# Designing a minibinder for copper homeostasis protein CutF

The target was copper homeostasis protein CutF from Pasteurellaceae, or possibly one domain of it.

Target sequence: MKKLMVISIATLLSACSMTANNVAGTYQGTLPCSDCDKIEAKLVLKSDKSYIYETTYFQNKQPNEYLEKGQFEWDAKKEDVIVLDEHAGNRKFKIRDNYVEMCDQDGNVAKTGLNYKLKKVQVKK

Starting binder sequence: SAEDEAELRQAKEDFLQWLRDLLRQAKADGASEEERHDMDTESWIRFGLAERQLKLRFQQRREAAQ

Structure prediction before any mutation:
Amino acid sequence: MKKLMVISIATLLSACSMTANNVAGTYQGTLPCSDCDKIEAKLVLKSDKSYIYETTYFQNKQPNEYLEKGQFEWDAKKEDVIVLDEHAGNRKFKIRDNYVEMCDQDGNVAKTGLNYKLKKVQVKK
Amino acid sequence: SAEDEAELRQAKEDFLQWLRDLLRQAKADGASEEERHDMDTESWIRFGLAERQLKLRFQQRREAAQ
């Protein structure tokens, strides 16, 4: 009876060892903007834990482009959350198989409302 | 600059007052604790995007002045 709990714990620990190689890729999407028209975002995650984060804020159809580069780490509390370093304002994203989702400072995602997902770009041959 | 820091502080103070009022109104309208928590989460995500652009604009101005 008690042996089932031990097996479950060991399985969860193994799944928590996701690597930068597993999340590496290019993620793109349109984010909502409170005081502009929209934000086009592109996040490149690399297997060496580097990132390139490109954002274009559109105001009155005029684009303002920004490029931020640095290193990311896994969040200390939430194993499926990454944290971009201070070069990108310590921005957090929750990792999924085919997208990342922008989080608040605690790693929480919005369950209702607008879309905060950047979809992983599929490589076709 | 001192002007840039004041602008950031004012923007955050305005956001915090707006958020406090939003959550108070939502509670008065019967929103559950879970619904208000989700409103709080989304509001911080959106503020983070706006605050980041403000900081990046300040950085661009500093670089242009060099």

All structures and effects on binding described here were predicted by computation, and none was measured.

## The target's tyrosines and the Lys111 loop

The first variant combined Gln53Ile and Gln60Tyr. The binder's Gln53 had rested against target Tyr57 and Tyr66, hydrogen bonding to the latter, and Gln60 had also touched Tyr66. The predicted verdict was reduced binding. Ile53 kept only Tyr57, and Tyr60 merely grazed Tyr66. A looser hold on that ring may explain the decline, though either substitution could be responsible. The starting design remained the template, the best design so far.

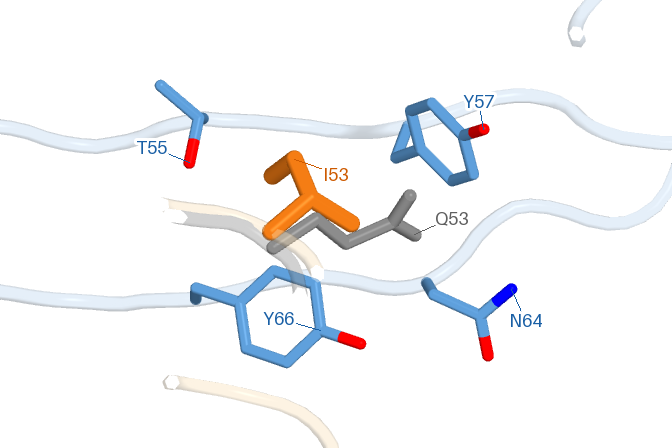
Gln53Ile near target Tyr57 and Tyr66, with the old side chain in gray, the new one in orange and target residues in blue. Dashes in these pictures mark polar contacts in a single prediction; only those that persist from model to model count as bonds in the text.

Asp38Glu lengthened a binder side chain that lay against target Ala110 and Lys111 and hydrogen bonded to the Lys111 backbone and to Thr112. Association was predicted to be less favorable than for the template. Glu38 held only Lys111, suggesting that the shorter aspartate fitted this loop better.

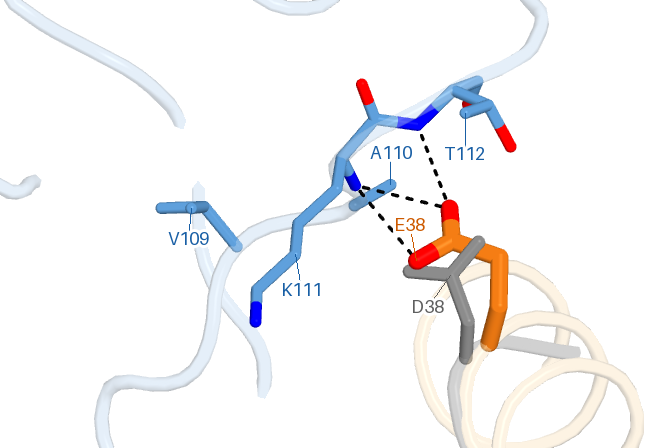
Asp38Glu beside target Ala110, Lys111 and Thr112.

Next came Glu42Asp with Ile45Tyr. The binder's Glu42 had touched target Ala110 and hydrogen bonded to Tyr116 and the Leu114 backbone, while Ile45 sat against Met102, Cys103, Asp104 and Tyr116. Carrying both, the binder was expected to bind far worse, and no reliable arrangement of the complex emerged. Tyrosine may be too bulky for the isoleucine's place, but the pair was never separated.

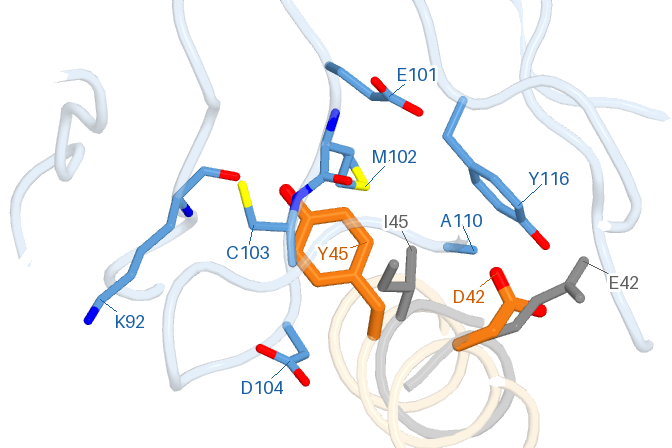
Ile45Tyr and Glu42Asp laid onto the earlier pose, near target Met102, Asp104, Ala110 and Tyr116.

Glu42Ser changed that same glutamate alone, shortening it and removing its charge. The predicted outcome was essentially no change. Ser42 still hydrogen bonded to target Tyr116, and binder Arg46 picked up Leu114, so a negative charge appeared dispensable here. Like every tie, this one left the template as it was.

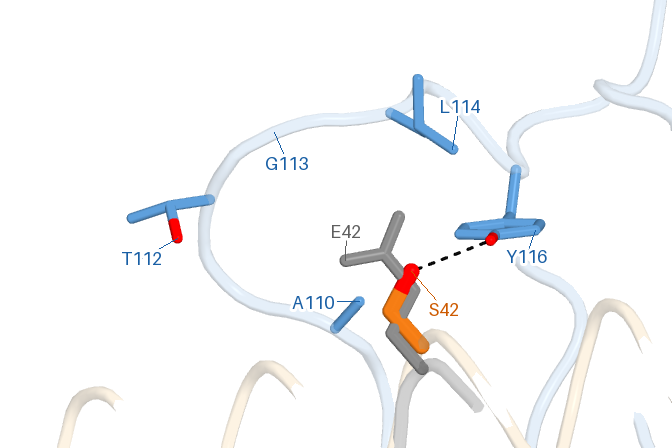
Glu42Ser near target Ala110, Leu114 and Tyr116.

Glu34Lys reversed the charge of a binder residue that formed a salt bridge with target Lys111. Predicted affinity was about the same, but the binder docked differently. Lys34 now paired with target Glu68, hydrogen bonded to Thr55 and leaned on Tyr57 and Tyr66. With the pose altered, the tie said little about the original salt bridge.

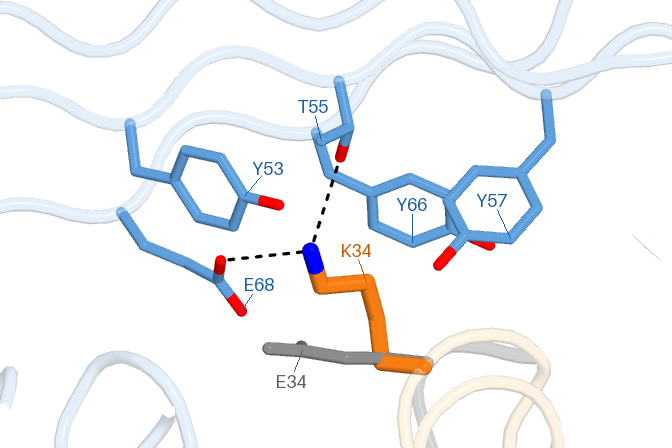
Glu34Lys with the old binder laid onto the new pose, near target Thr55, Tyr57, Tyr66 and Glu68.

## Around Glu68, Arg91 and the neighboring surface

Arg52Asn replaced a binder arginine that made a salt bridge with target Glu68, hydrogen bonded to the His87 backbone and touched Ala88 and Gly89. The computed verdict was improved binding. Asn52 settled against target Tyr57 and Tyr66 and hydrogen bonded to both Glu68 and Arg91. A compact, neutral amide can donate and accept hydrogen bonds, which probably suited a site holding both charges. Although binder Asp38 lost bonds to the Lys111 loop, this variant became the template.

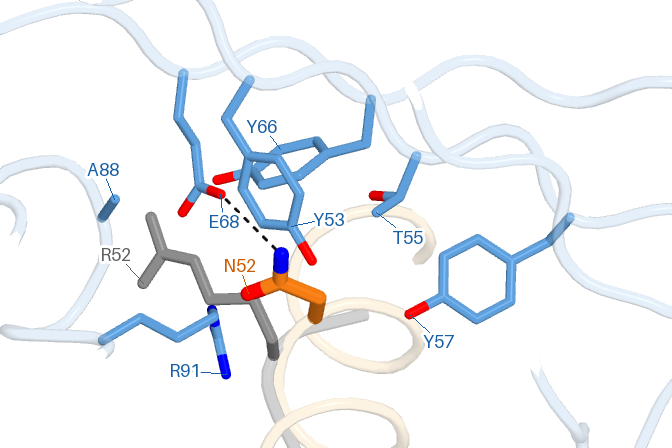
Arg52Asn among target Tyr57, Tyr66, Glu68 and Arg91.

Asp38Glu was then tried on the new template, where the aspartate only rested on target Lys111. This time, predicted association was on par with the template. Glu38 kept that contact. The substitution plausibly cost less than before because the aspartate's hydrogen bonds were already gone.

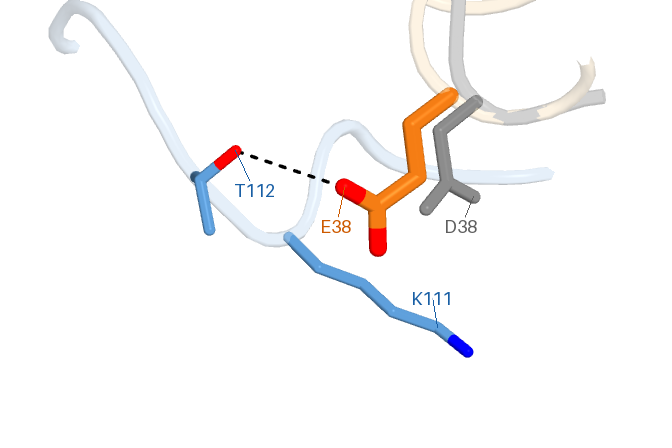
Asp38Glu next to target Lys111 and Thr112.

Lys55Trp put a large ring where the binder's lysine had lain against target Tyr66. This binder was predicted to bind far worse. Trp55 found no lasting contact, and binder Asn52 lost its hydrogen bond to Glu68. The rigid ring may have unsettled its neighbors in a way the flexible lysine did not.

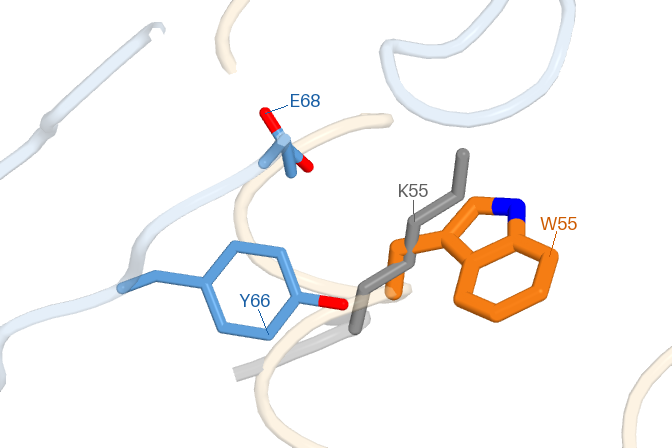
Lys55Trp near target Tyr66 and Glu68.

Asp38Phe and Leu49Val arrived together. Besides Asp38's contact with target Lys111, they affected a leucine nestled against Leu31, Ile39 and Met102, whose backbone hydrogen bonded to Tyr57. The modelled outcome was a steep decline. The binder shifted pose, with Phe38 on target Arg91 and Val49 on Asn108 and Val109. Losing the leucine's hydrophobic anchor was a plausible cause, though Phe38 may have contributed.

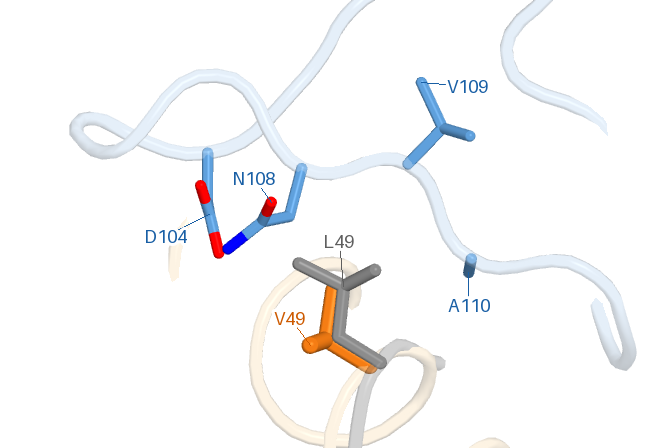
Leu49Val with the old binder laid onto the new pose, near target Asn108 and Val109.

Gln53His changed a binder residue that now touched target Tyr57 and hydrogen bonded to the Asp35 backbone. Predicted affinity held about level. His53 stayed against Tyr57 and made its own hydrogen bond to Asp35, so another polar side chain could apparently do the same job.

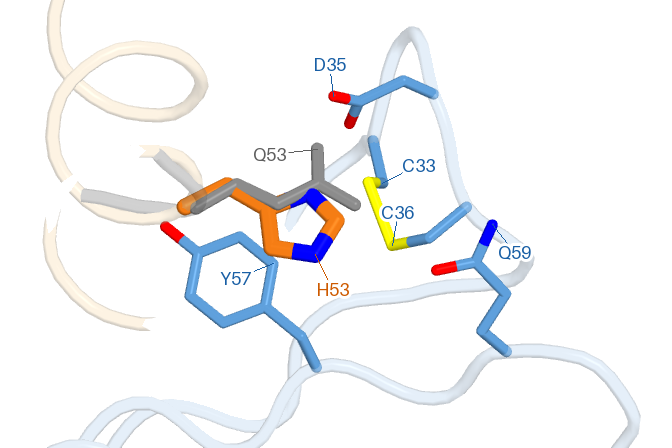
Gln53His beside target Asp35 and Tyr57.

Gly48Asn was paired with Leu49Val. The binder's Gly48 had hydrogen bonded through its backbone to target Arg91, next to Leu49 on its hydrophobic patch. The predicted verdict was weaker binding. Both positions kept their backbone bonds, but Val49 reached only Met102, losing Leu31 and Ile39. Valine was probably too short, although the effect of Asn48 could not be separated out.

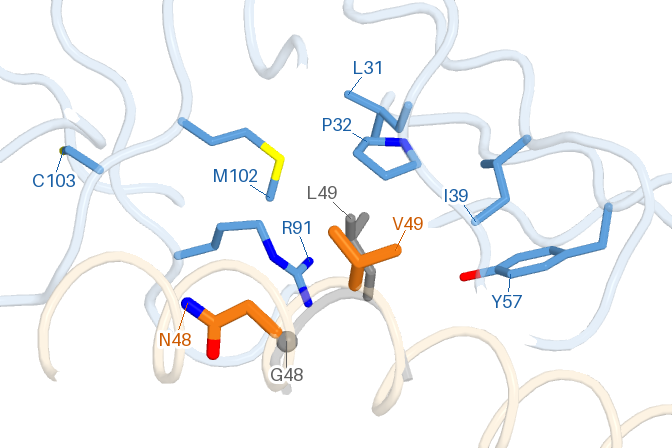
Leu49Val and Gly48Asn near target Leu31, Ile39, Arg91 and Met102.

## Along Tyr57, Asn64 and Tyr66

Leu56Phe and Gln60His altered the far end of the binder's second helix. Leu56 had fitted against target Tyr57, Asn64 and Tyr66, and Gln60 had hydrogen bonded to Asn64. Association was computed to be disfavored relative to the template. Phe56 lay instead against target Tyr53, Tyr66, Glu68 and Ala88, while His60 had no stable partner. Binder Asn52 lost Tyr57, Tyr66 and Glu68, suggesting that the new ring had intruded on its site.

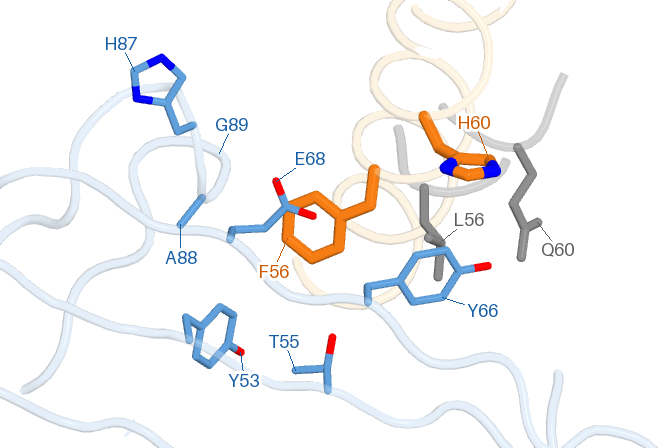
Leu56Phe and Gln60His with the old binder laid onto the new pose, near target Tyr53, Tyr66, Glu68 and Ala88.

Asn52Pro removed the binder amide that sat on target Tyr57 and Tyr66 and bridged Glu68 and Arg91. With proline, the binder was expected to bind worse. Pro52 touched the same residues but made no hydrogen bonds to them. That loss, perhaps with the strain proline puts on a helix, likely explained the drop.

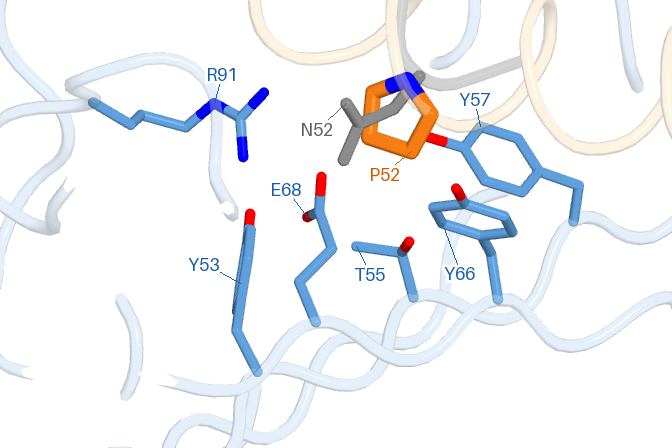
Asn52Pro among target Tyr57, Tyr66, Glu68 and Arg91.

Gln60Asn shortened the binder side chain that hydrogen bonded to target Asn64. The prediction showed no real change in binding. Asn60 kept the bond, so either amide seemed long enough.

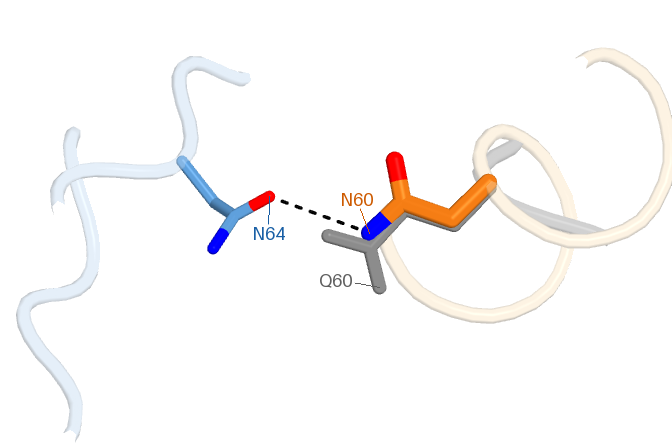
Gln60Asn beside target Asn64.

Leu56Phe returned alone, again replacing the leucine against target Tyr57, Asn64 and Tyr66. Predicted affinity fell far below the template's. Phe56 touched only Asn64, and binder Asn52 lost Tyr66. The ring apparently fitted this surface poorly, though the contacts did not explain why it fared worse alone than with His60.

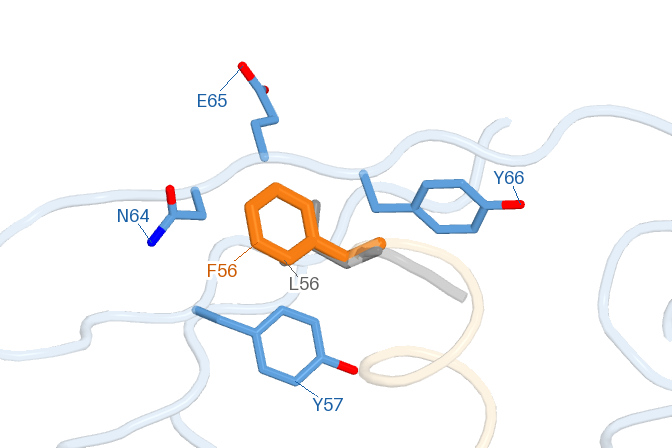
Leu56Phe near target Tyr57, Asn64 and Tyr66.

Gln60Met swapped the amide bonded to target Asn64 for a nonpolar side chain. The computed verdict was roughly unchanged binding. Met60 simply rested on Asn64, implying that the hydrogen bond was not essential.

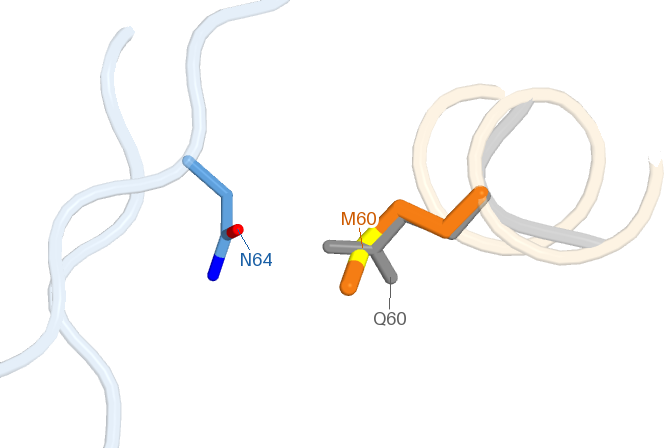
Gln60Met beside target Asn64.

## Arg91 and the surface around Tyr116

Ala2Pro came with Gly48Ala. Ala2, in the binder's first helix, had no regular contact with the target, and Gly48 offered only its backbone bond to target Arg91. Predicted association was favored over the template. Pro2 stayed clear of the target, while Ala48 kept the bond and added packing against Arg91. Binder Glu51 gained a salt bridge to that arginine, although the like-charged Lys55 also drew near it. Alanine's added contact and preference for helices offered a likely explanation, but neither substitution was tested alone. Both were carried into the new template.

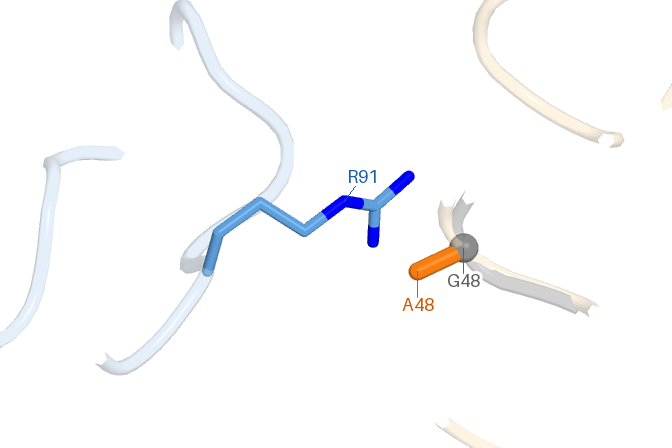
Gly48Ala beside target Arg91.

Arg46Met replaced a binder arginine that lay on target Pro32 and Tyr116 and hydrogen bonded to Ser34. This binder was predicted to bind much like the template. Met46 touched the same residues without the hydrogen bond, and binder Asp38 regained its bonds to the Lys111 loop as Glu42 let go of Thr112. A long side chain's packing seemed to matter more here than its charge.

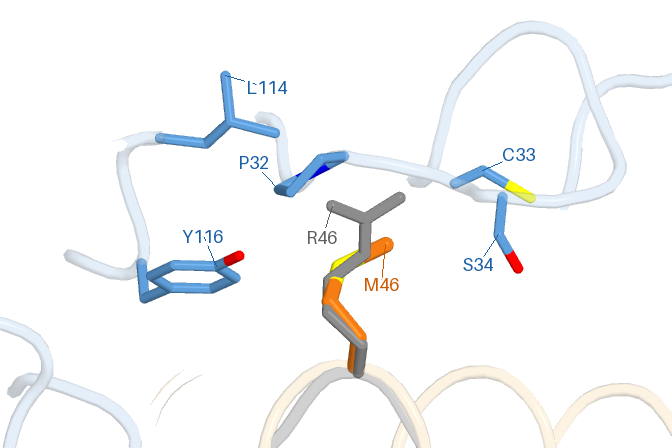
Arg46Met near target Pro32, Ser34 and Tyr116.

Glu42Arg was combined with Leu56Phe. The binder's Glu42 had touched target Ala110 and hydrogen bonded to Thr112 and Tyr116, while Leu56 still sat on Tyr57, Asn64 and Tyr66. The predicted outcome was a large decline. Arg42 kept Ala110 and Thr112 but lost Tyr116, and Phe56 made no consistent contact. Since Leu56Phe had already done comparable harm alone, the arginine's share remained unclear.

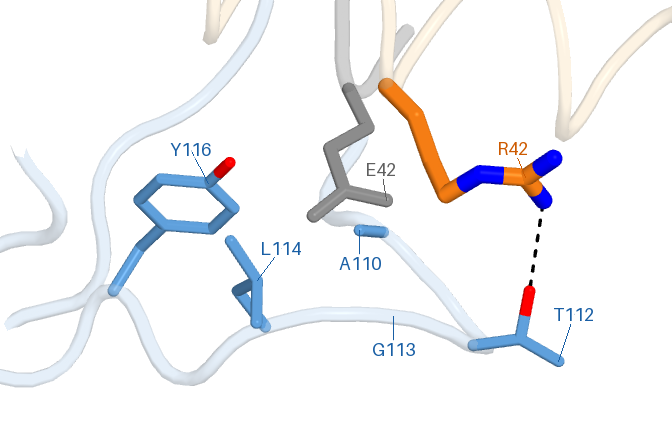
Glu42Arg near target Ala110, Thr112 and Tyr116.

## What the predictions favor against CutF

The best design carried Ala2Pro, Gly48Ala and Arg52Asn. It was predicted to bind far better than the starting design, with a confidently modelled interface.

Final binder sequence: SPEDEAELRQAKEDFLQWLRDLLRQAKADGASEEERHDMDTESWIRFALAENQLKLRFQQRREAAQ

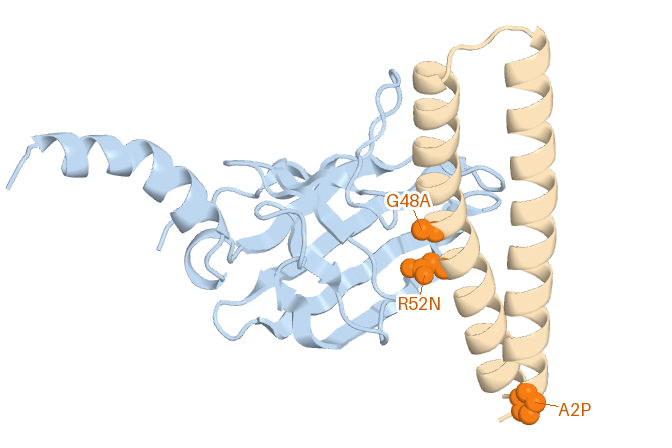
The whole final complex, with the target in pale blue, the binder in pale orange and side chains that differ from the start as orange spheres.

The predictions favor a helix with aliphatic side chains at binder positions 45, 49 and 56. Ile45 covered target Met102, Cys103, Ala110 and Tyr116, Leu49 reached Leu31, Ile39 and Met102, and Leu56 fitted against Tyr57, Asn64 and Tyr66. Between them, the preferred residues were a small, neutral hydrogen bonder at 52, facing target Glu68, and probably alanine at 48, against Arg91.

Other binder positions were more forgiving. Glutamate or serine served at 42, both bonding to target Tyr116, as did arginine or methionine at 46 and glutamine or histidine at 53. Position 60 accepted glutamine, asparagine or methionine.

The predictions argue most clearly against phenylalanine at 56, tryptophan at 55 and proline at 52, and against lengthening Asp38 when it is hydrogen bonded to the target's Lys111 loop. Tyrosine at 45 and valine at 49 also look best avoided, though both were seen only alongside other substitutions.